Q: The target is an aldehyde-activating protein from Parvibaculum: MADLPIEGGCLCGAIRYELTEAPLHSTICHCRMCQQAAGAAVVPWVTVKIEAFRVTKGELKDYRSSPPASRGFCGNCGTQISFWHEARGEEIDVTLASLDDQDAFPPTRQIFTESRPAYMKGFDADLPGME

The starting binder is a nanobody: QVQLVESGGGLVQPGGSLRLSCVASGFTVSDYYMNWFRQAPGKEREFVAGVWGEDGSTYYADSVKGRFTVSRDDAKNTVYLQMNSLKPEDTGVYYCKRLDFKRIEVLWGQGTQVTVSS

A model of the two together, with the target as the first chain:
């Protein structure tokens, strides 16, 4: 049980945000776009209603990774913060690792495991896959 | 004052056309992702079309591709939705939406009713 609002931000402190509702999902993504955007083998995300995400300090820079989609990040330190895709409707993903308490919402599922690099085999065998 | 005002809805026969307008006040439409959504009675709002960025790139839901055209008139600070070959399933309230990715802020208009029936 987490107290609201849930807070997070980037490495350098230039971007701060709040989640005004508990996440709908907590998911590990293995897709190539997440891997390339973050420079990491996986990216854990929490999902909230877009109106529950509120920037309280600074402004995100964004990259249009595929139309219509946006990946938000700190322009000063590069921390990846948000992912939105129009097909997702009124939801937005927020990087779990950018939360102040990333252990508050442990992932309960994973997606795009077909893109898992060979060196990561076996790391996440206990999580159910999603499509 | 920041707001969106939709207009142009009405009653039309199947196969007909309508042009919706969304007039923006208090901000410049070309700075934001401007969208049209629609909502049929008892249903969730669904994406219809959007226009984004300085170049005015456009995006469409599969159900309206080839029939609807979204456009933007920067001089009038207005977003349009041209709806052709209308079908009864296009019936609903059409909303204009602004999405700001720098602060992840959403603004909705009040909606305009579109009814397609014989």
């Amino acid at each position: 049980m987490a107290d609201l609002p849930i807070e997070g931000g980037c490495l350098c402190g230039a971007i701060r945000y709040e989640l005004t509702e508990a996440p709908l999902h907590s998911t590990i993504c293995h897709c190539r776009m997440c891997q390339q955007a973050a420079g990491a083998a996986v990216v854990p995300w929490v999902t909230v209603k877009i109106e529950a995400f509120r920037v309280t300090k600074g402004e995100l820079k964004d990259y249009r990774s595929s139309p219509p989609a946006s990946r938000g990040f700190c322009g000063n330190c590069g921390t990846q913060i948000s992912f939105w895709h129009e097909a997702r409707g009124e939801e937005i993903d927020v990087t779990l690792a950018s939360l102040d308490d990333q252990d508050a919402f442990p992932p309960t599922r994973q997606i795009f495991t077909e893109s898992r690099p060979a060196y990561m085999k076996g790391f996440d065998a206990d999580l159910p896959g999603m499509e | 004052q920041v707001q969106l005002v939709e207009s142009g809805g009405g009653l039309v026969q199947p196969g007909g056309s309508l042009r919706l307008s969304c007039v923006a006040s208090g901000f410049t439409v070309s700075d934001y992702y401007m969208n049209w959504f629609r909502q049929a009675p008892g249903k969730e709002r669904e994406f219809v079309a959007g226009v984004w960025g300085e170049d005015g790139s456009t995006y469409y839901a599969d159900s309206v591709k080839g029939r609807f055209t979204v456009s933007r008139d920067d001089a009038k600070n207005t977003v349009y939705l041209q709806m052709n070959s209308l079908k009864p399933e296009d019936t609903g309230v059409y909303y204009c939406k602004r999405l700001d990715f720098k602060r992840i802020e959403v603004l909705w208009g009040q909606g305009t009713q579109v009814t397609v029936s014989s």

With each chain numbered sequentially, where do they meet?

A: On a stretch of target strands and loops. The binder's CDR3 covers the target's hydrophobic I50, F53, L60 and W84, while CDR1 and CDR2 reach its R64, P67, P68 and E86. All structures and binding outcomes here are computed, not measured.

Q: Does N35Y/F101L/I104L in the binder damage binding?

A: It does; predicted binding suffers badly, and no reliable pose emerges. Originally, N35 in CDR1 grazes target E86, while in CDR3, F101 lies against target D62, S70 and W84, and I104 against target I50, F53, L60 and I92. No single change can be blamed.

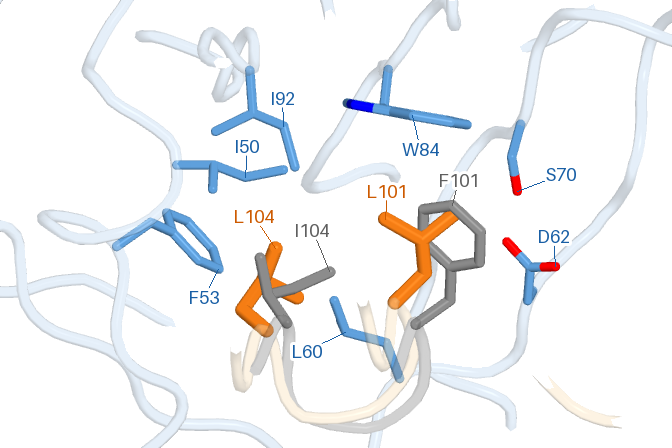
I104L and F101L near target F53, L60 and W84, with old side chains gray, new ones orange and target residues blue. These views use one predicted model apiece and draw its polar contacts as dashes; only those that persist from model to model count as bonds in the text.

Q: Is I104A alone likely to hurt?

A: Yes, it is predicted to hurt greatly, leaving no trustworthy pose. In this background, the loop may depend on isoleucine's reach into the hydrophobic patch.

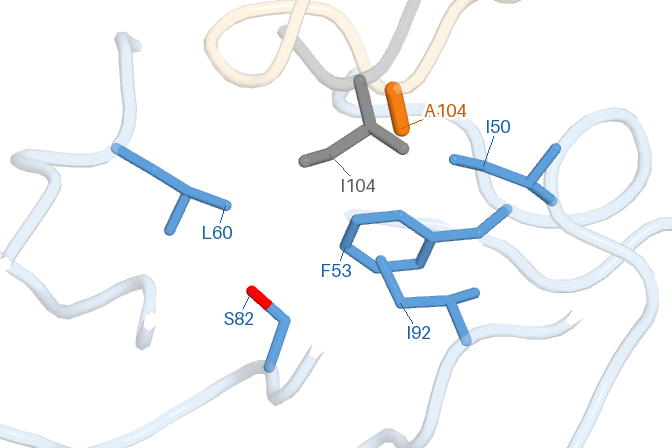
I104A near target I50, F53, L60 and I92.

Q: Does Y59P push affinity up or down?

A: Neither, by prediction. This CDR2 position trades contact with target P67 and P68 for E86, perhaps an even exchange. The starting design remains the incumbent.

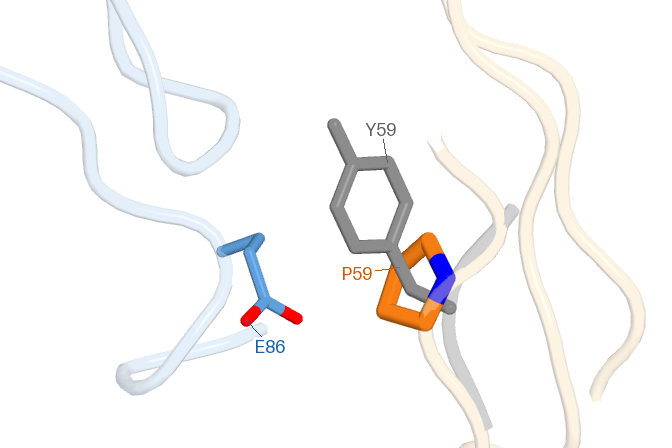
Y59P beside target E86, with the old binder laid onto the new pose.

Q: Does Y33R/W52Y/L99F damage binding?

A: It doesn't; predicted binding improves, making this candidate the incumbent. Binder Y33 rested on target W84 and E86. R33 instead forms a salt bridge with target D62 and hydrogen-bonds to the P67 backbone, despite the target's positive R64 nearby. Binder position 52 shifts from packing against target R64 to P67 and P68, adding a backbone hydrogen bond with R64. F99 keeps leucine's target partners, I50 and W84.

Elsewhere, binder N35 and K97 gain polar bonds to target E86, while W108 loses one to target E51. The new polar network may explain the gain, but the changes come together.

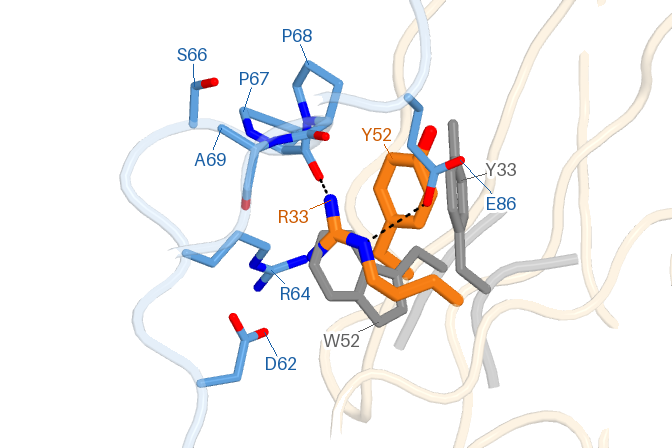
Y33R and W52Y near target D62, R64, P67 and P68.

Q: Is I104A likely to hurt this new incumbent?

A: No, here it is predicted to help, and it is carried forward. Of isoleucine's target partners, alanine keeps only F53, and binder K97 loses its salt bridge to target E86. Those losses don't explain the gain, though the preceding changes may have made isoleucine dispensable.

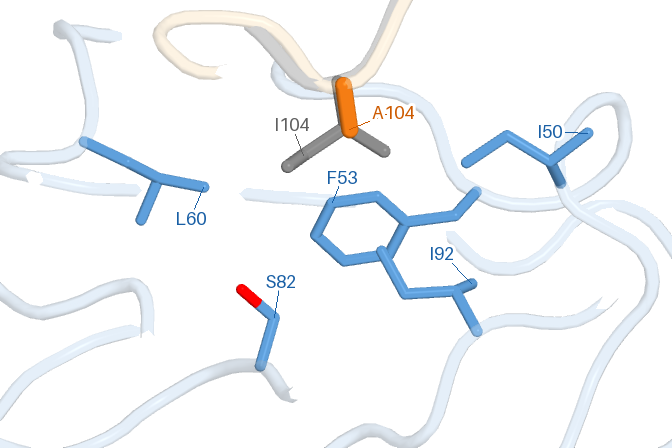
I104A among target I50, F53, L60 and I92.

Q: Which way does R33Y/F99L/K102R move affinity?

A: Sharply down in the prediction, with no dependable pose. In the incumbent, R33 bridges to target D62 and E86, F99 covers target W84 and E86, and K102 lies along target E59 and L60. Undoing two earlier changes may remove support that the A104 design needs.

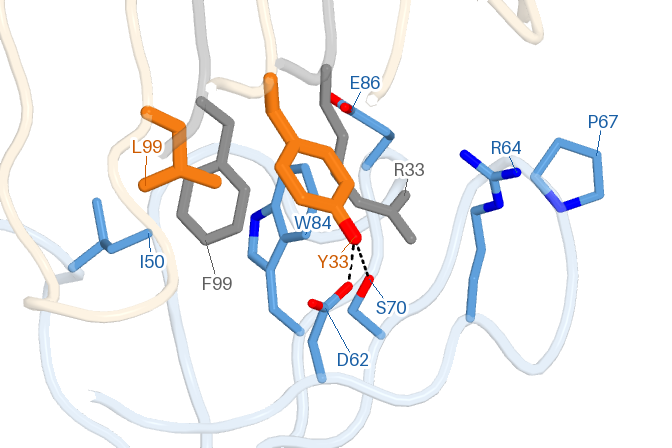
R33Y and F99L near target D62, W84 and E86.

Q: Does N35H/Y59N/F99M damage binding?

A: It does; modelled binding suffers greatly. H35 touches target W84 and E86 but lacks asparagine's hydrogen bond to E86. M99 leaves those residues for target I50, and binder R33 loses its E86 salt bridge. Binder N59 and Y52 gain hydrogen bonds to that glutamate, apparently without compensating.

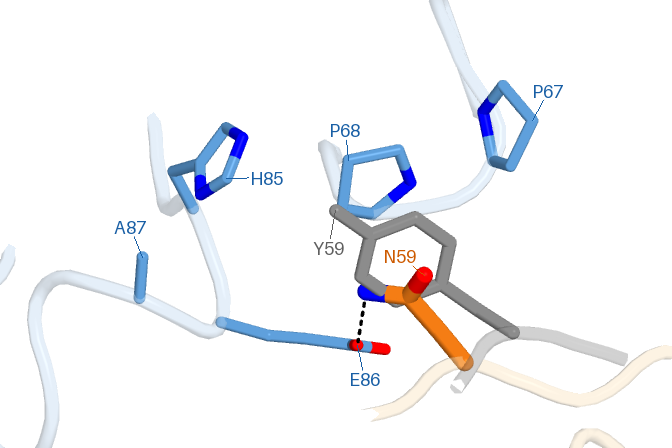
Y59N near target P68, H85 and E86.

Q: Is R103K likely to hurt?

A: Yes, weaker binding is expected. The CDR3 arginine hydrogen-bonds to the target backbone at V55 and G58, whereas lysine only brushes target V55 and E59. Charge is conserved, so the lost bonds are the likely cause.

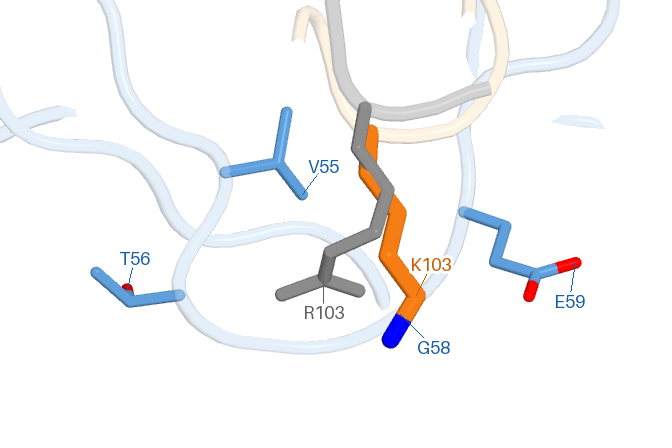
R103K near target V55, G58 and E59.

Q: Does Y59V send affinity up or down?

A: Far down, as computed, and the binder cannot be placed reliably. Tyrosine rests on target P68 and H85, which valine may not reach. Size alone is a doubtful explanation, since proline was tolerated in the starting design.

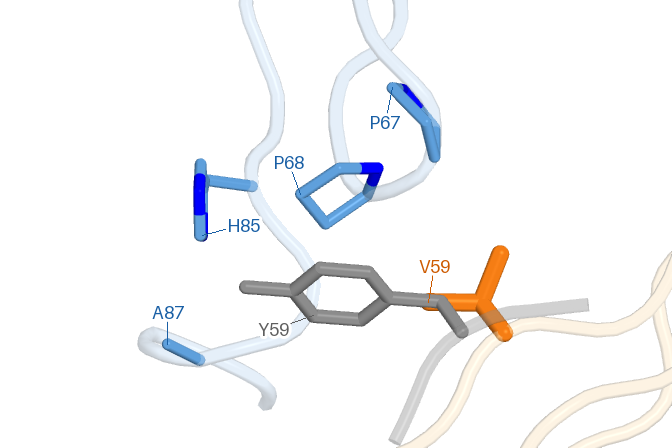
Y59V near target P67, P68 and H85.

Q: Does R33Y by itself damage binding?

A: It does; predicted binding suffers. Tyrosine packs broadly and hydrogen-bonds to target D62, but gives up arginine's salt bridges to target D62 and E86 and its bonds to the P67 and A69 backbone. This suggests that a positive hydrogen-bond donor suits the spot better than a ring.

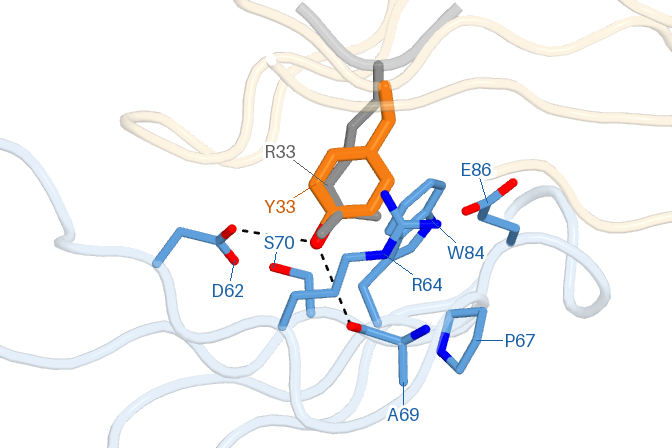
R33Y among target D62, R64, W84 and E86.

Q: Would Y52L/Y59F/F99L hurt the interaction?

A: Yes, severely, according to a prediction that settles on no convincing pose. The incumbent's three rings cover target P67, P68, W84, H85 and E86. Losing two rings and a hydroxyl may loosen that fit, though their shares are unknown.

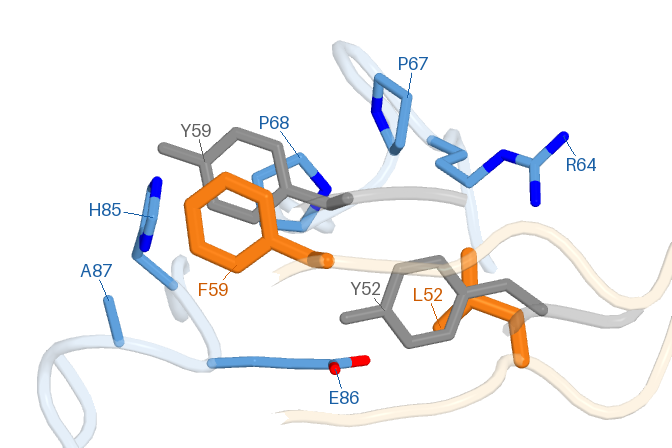
Y52L and Y59F near target P67, P68, H85 and E86.

Q: Does Y59W/K97Y/K102V raise or lower affinity?

A: It lowers predicted affinity steeply, leaving the pose uncertain. The candidate enlarges the ring beside target P68 and removes CDR3 lysines beside target W84 and E59. Crowding, or less positive charge facing an acidic site, could be responsible.

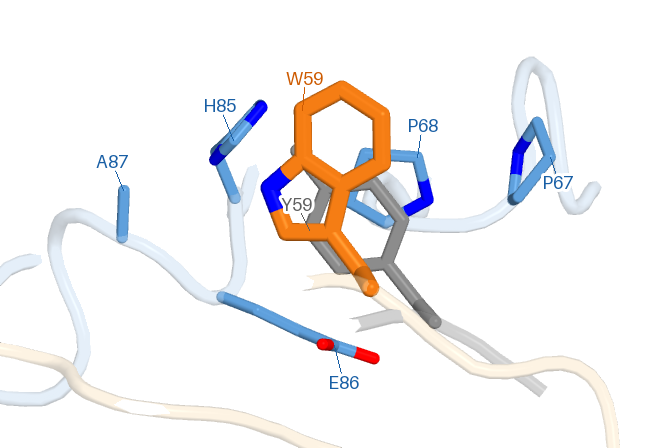
Y59W near target P68, H85 and A87.

Q: Does K102R alone damage binding?

A: It doesn't; predicted binding improves, giving a new incumbent. Like lysine, arginine leans on target E59 and pairs backbone to backbone with target L60. Elsewhere, binder K97 gains a salt bridge to target E90, and binder F37 leaves target G89. With local contacts unchanged, the benefit may be indirect.

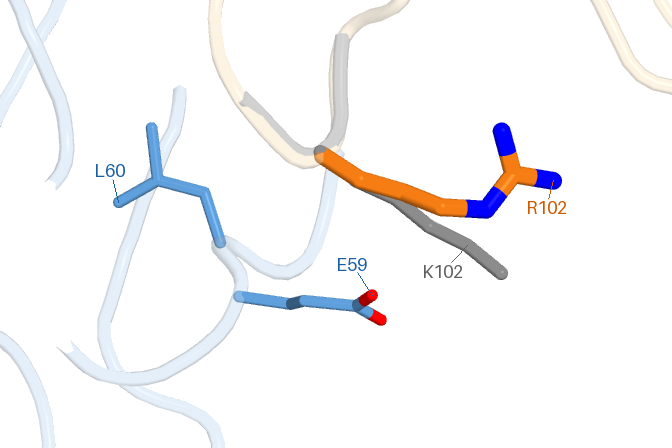
K102R beside target E59 and L60.

Q: Is Y32D/R103K/E105T likely to hurt?

A: No, it is expected to help, and all three changes are kept. Binder positions 32 and 105 have no persistent target contact before or after. K103 retains the bond to the target's G58 backbone but only packs against V55, while binder F101 gains target K61. Since R103K alone was unfavorable earlier, its companions or the new background may offset it.

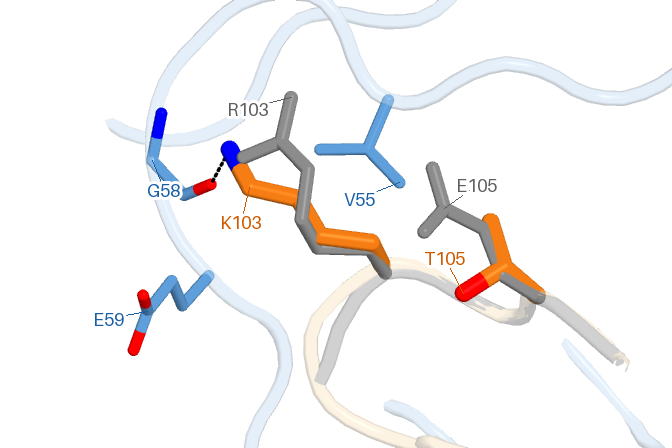
R103K and E105T with target V55, G58 and E59.

Q: Which way does D55E/S57Y/R102H push affinity?

A: Far down, by prediction, without a credible pose. In the incumbent's CDR2, D55 forms a salt bridge with target R64 and S57 touches target P67. Larger side chains may fit poorly there, and mostly neutral histidine may suit target E59 less than arginine does.

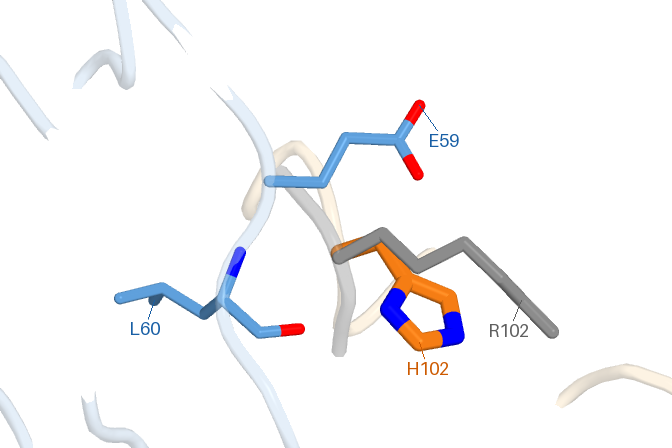
R102H beside target E59 and L60.

Q: Does R33L/N35F/F99E damage binding?

A: It does; computed binding suffers heavily, and no firm pose results. All three original residues touch target E86. The candidate removes a salt bridge and a hydrogen bond to it and puts a negative charge nearby, plausibly repelling it.

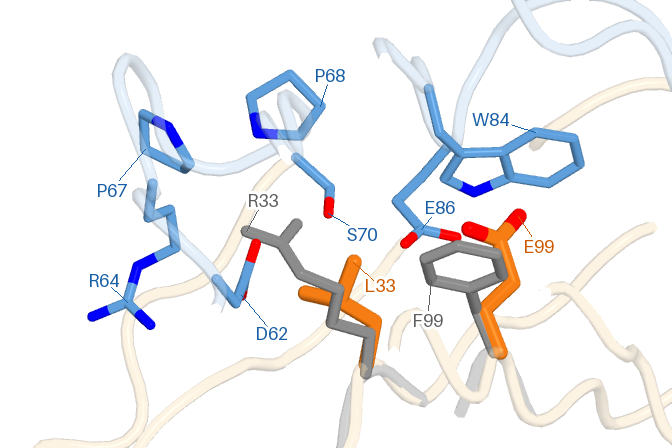
R33L and F99E near target D62, W84 and E86, with the variant laid onto the earlier design's pose.

Q: Would Y52D hurt the interaction?

A: Yes, a large loss is predicted. Aspartate gains a salt bridge with target R64 but abandons tyrosine's packing on target P67, P68 and E86. Binder Y59 picks up P67 and E86, while binder R33 and F47 lose some packing. The ring's coverage seems worth more than the added charge pair.

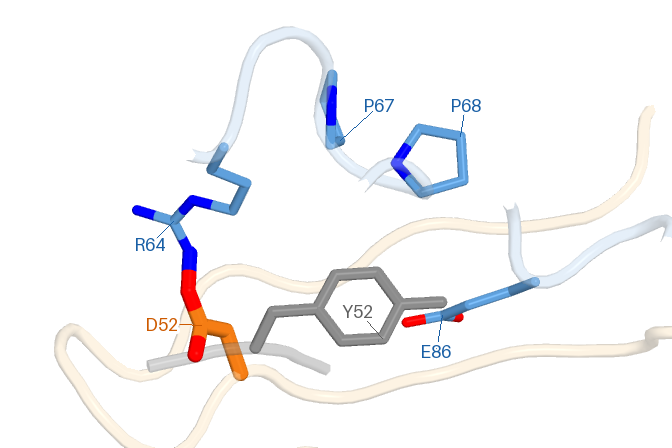
Y52D near target R64, P67, P68 and E86.

Q: Which design is best overall?

A: The one carrying Y32D/Y33R/W52Y/L99F/K102R/R103K/I104A/E105T. It has a confidently modelled interface and is predicted to bind far better than the start: QVQLVESGGGLVQPGGSLRLSCVASGFTVSDDRMNWFRQAPGKEREFVAGVYGEDGSTYYADSVKGRFTVSRDDAKNTVYLQMNSLKPEDTGVYYCKRFDFRKATVLWGQGTQVTVSS

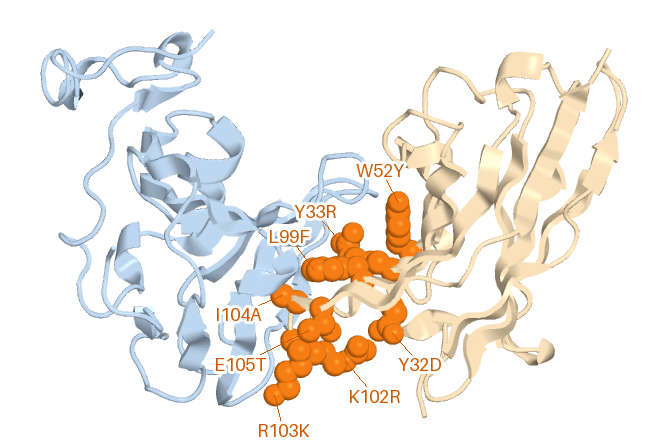
The final complex, with the target pale blue, the binder pale orange and side chains that differ from the start as orange spheres.

Q: What does this target want from a binder?

A: The predictions favor arginine at binder position 33, between target D62 and E86; an aromatic ring at 52, over target P67 and P68; and arginine at 102, beside target E59. Single changes support each. Evidence is less direct for binder N35 bonding to target E86, F99 covering target W84, and D55 pairing with target R64. Tyrosine is a sensible choice at 59, as is a side chain at 103 that donates hydrogen bonds to the target backbone.

They disfavor aspartate at 52, valine at 59, and combinations that dismantle the contacts around target E86. Context also matters: alanine at binder position 104 is favored only after the changes at 33, 52 and 99.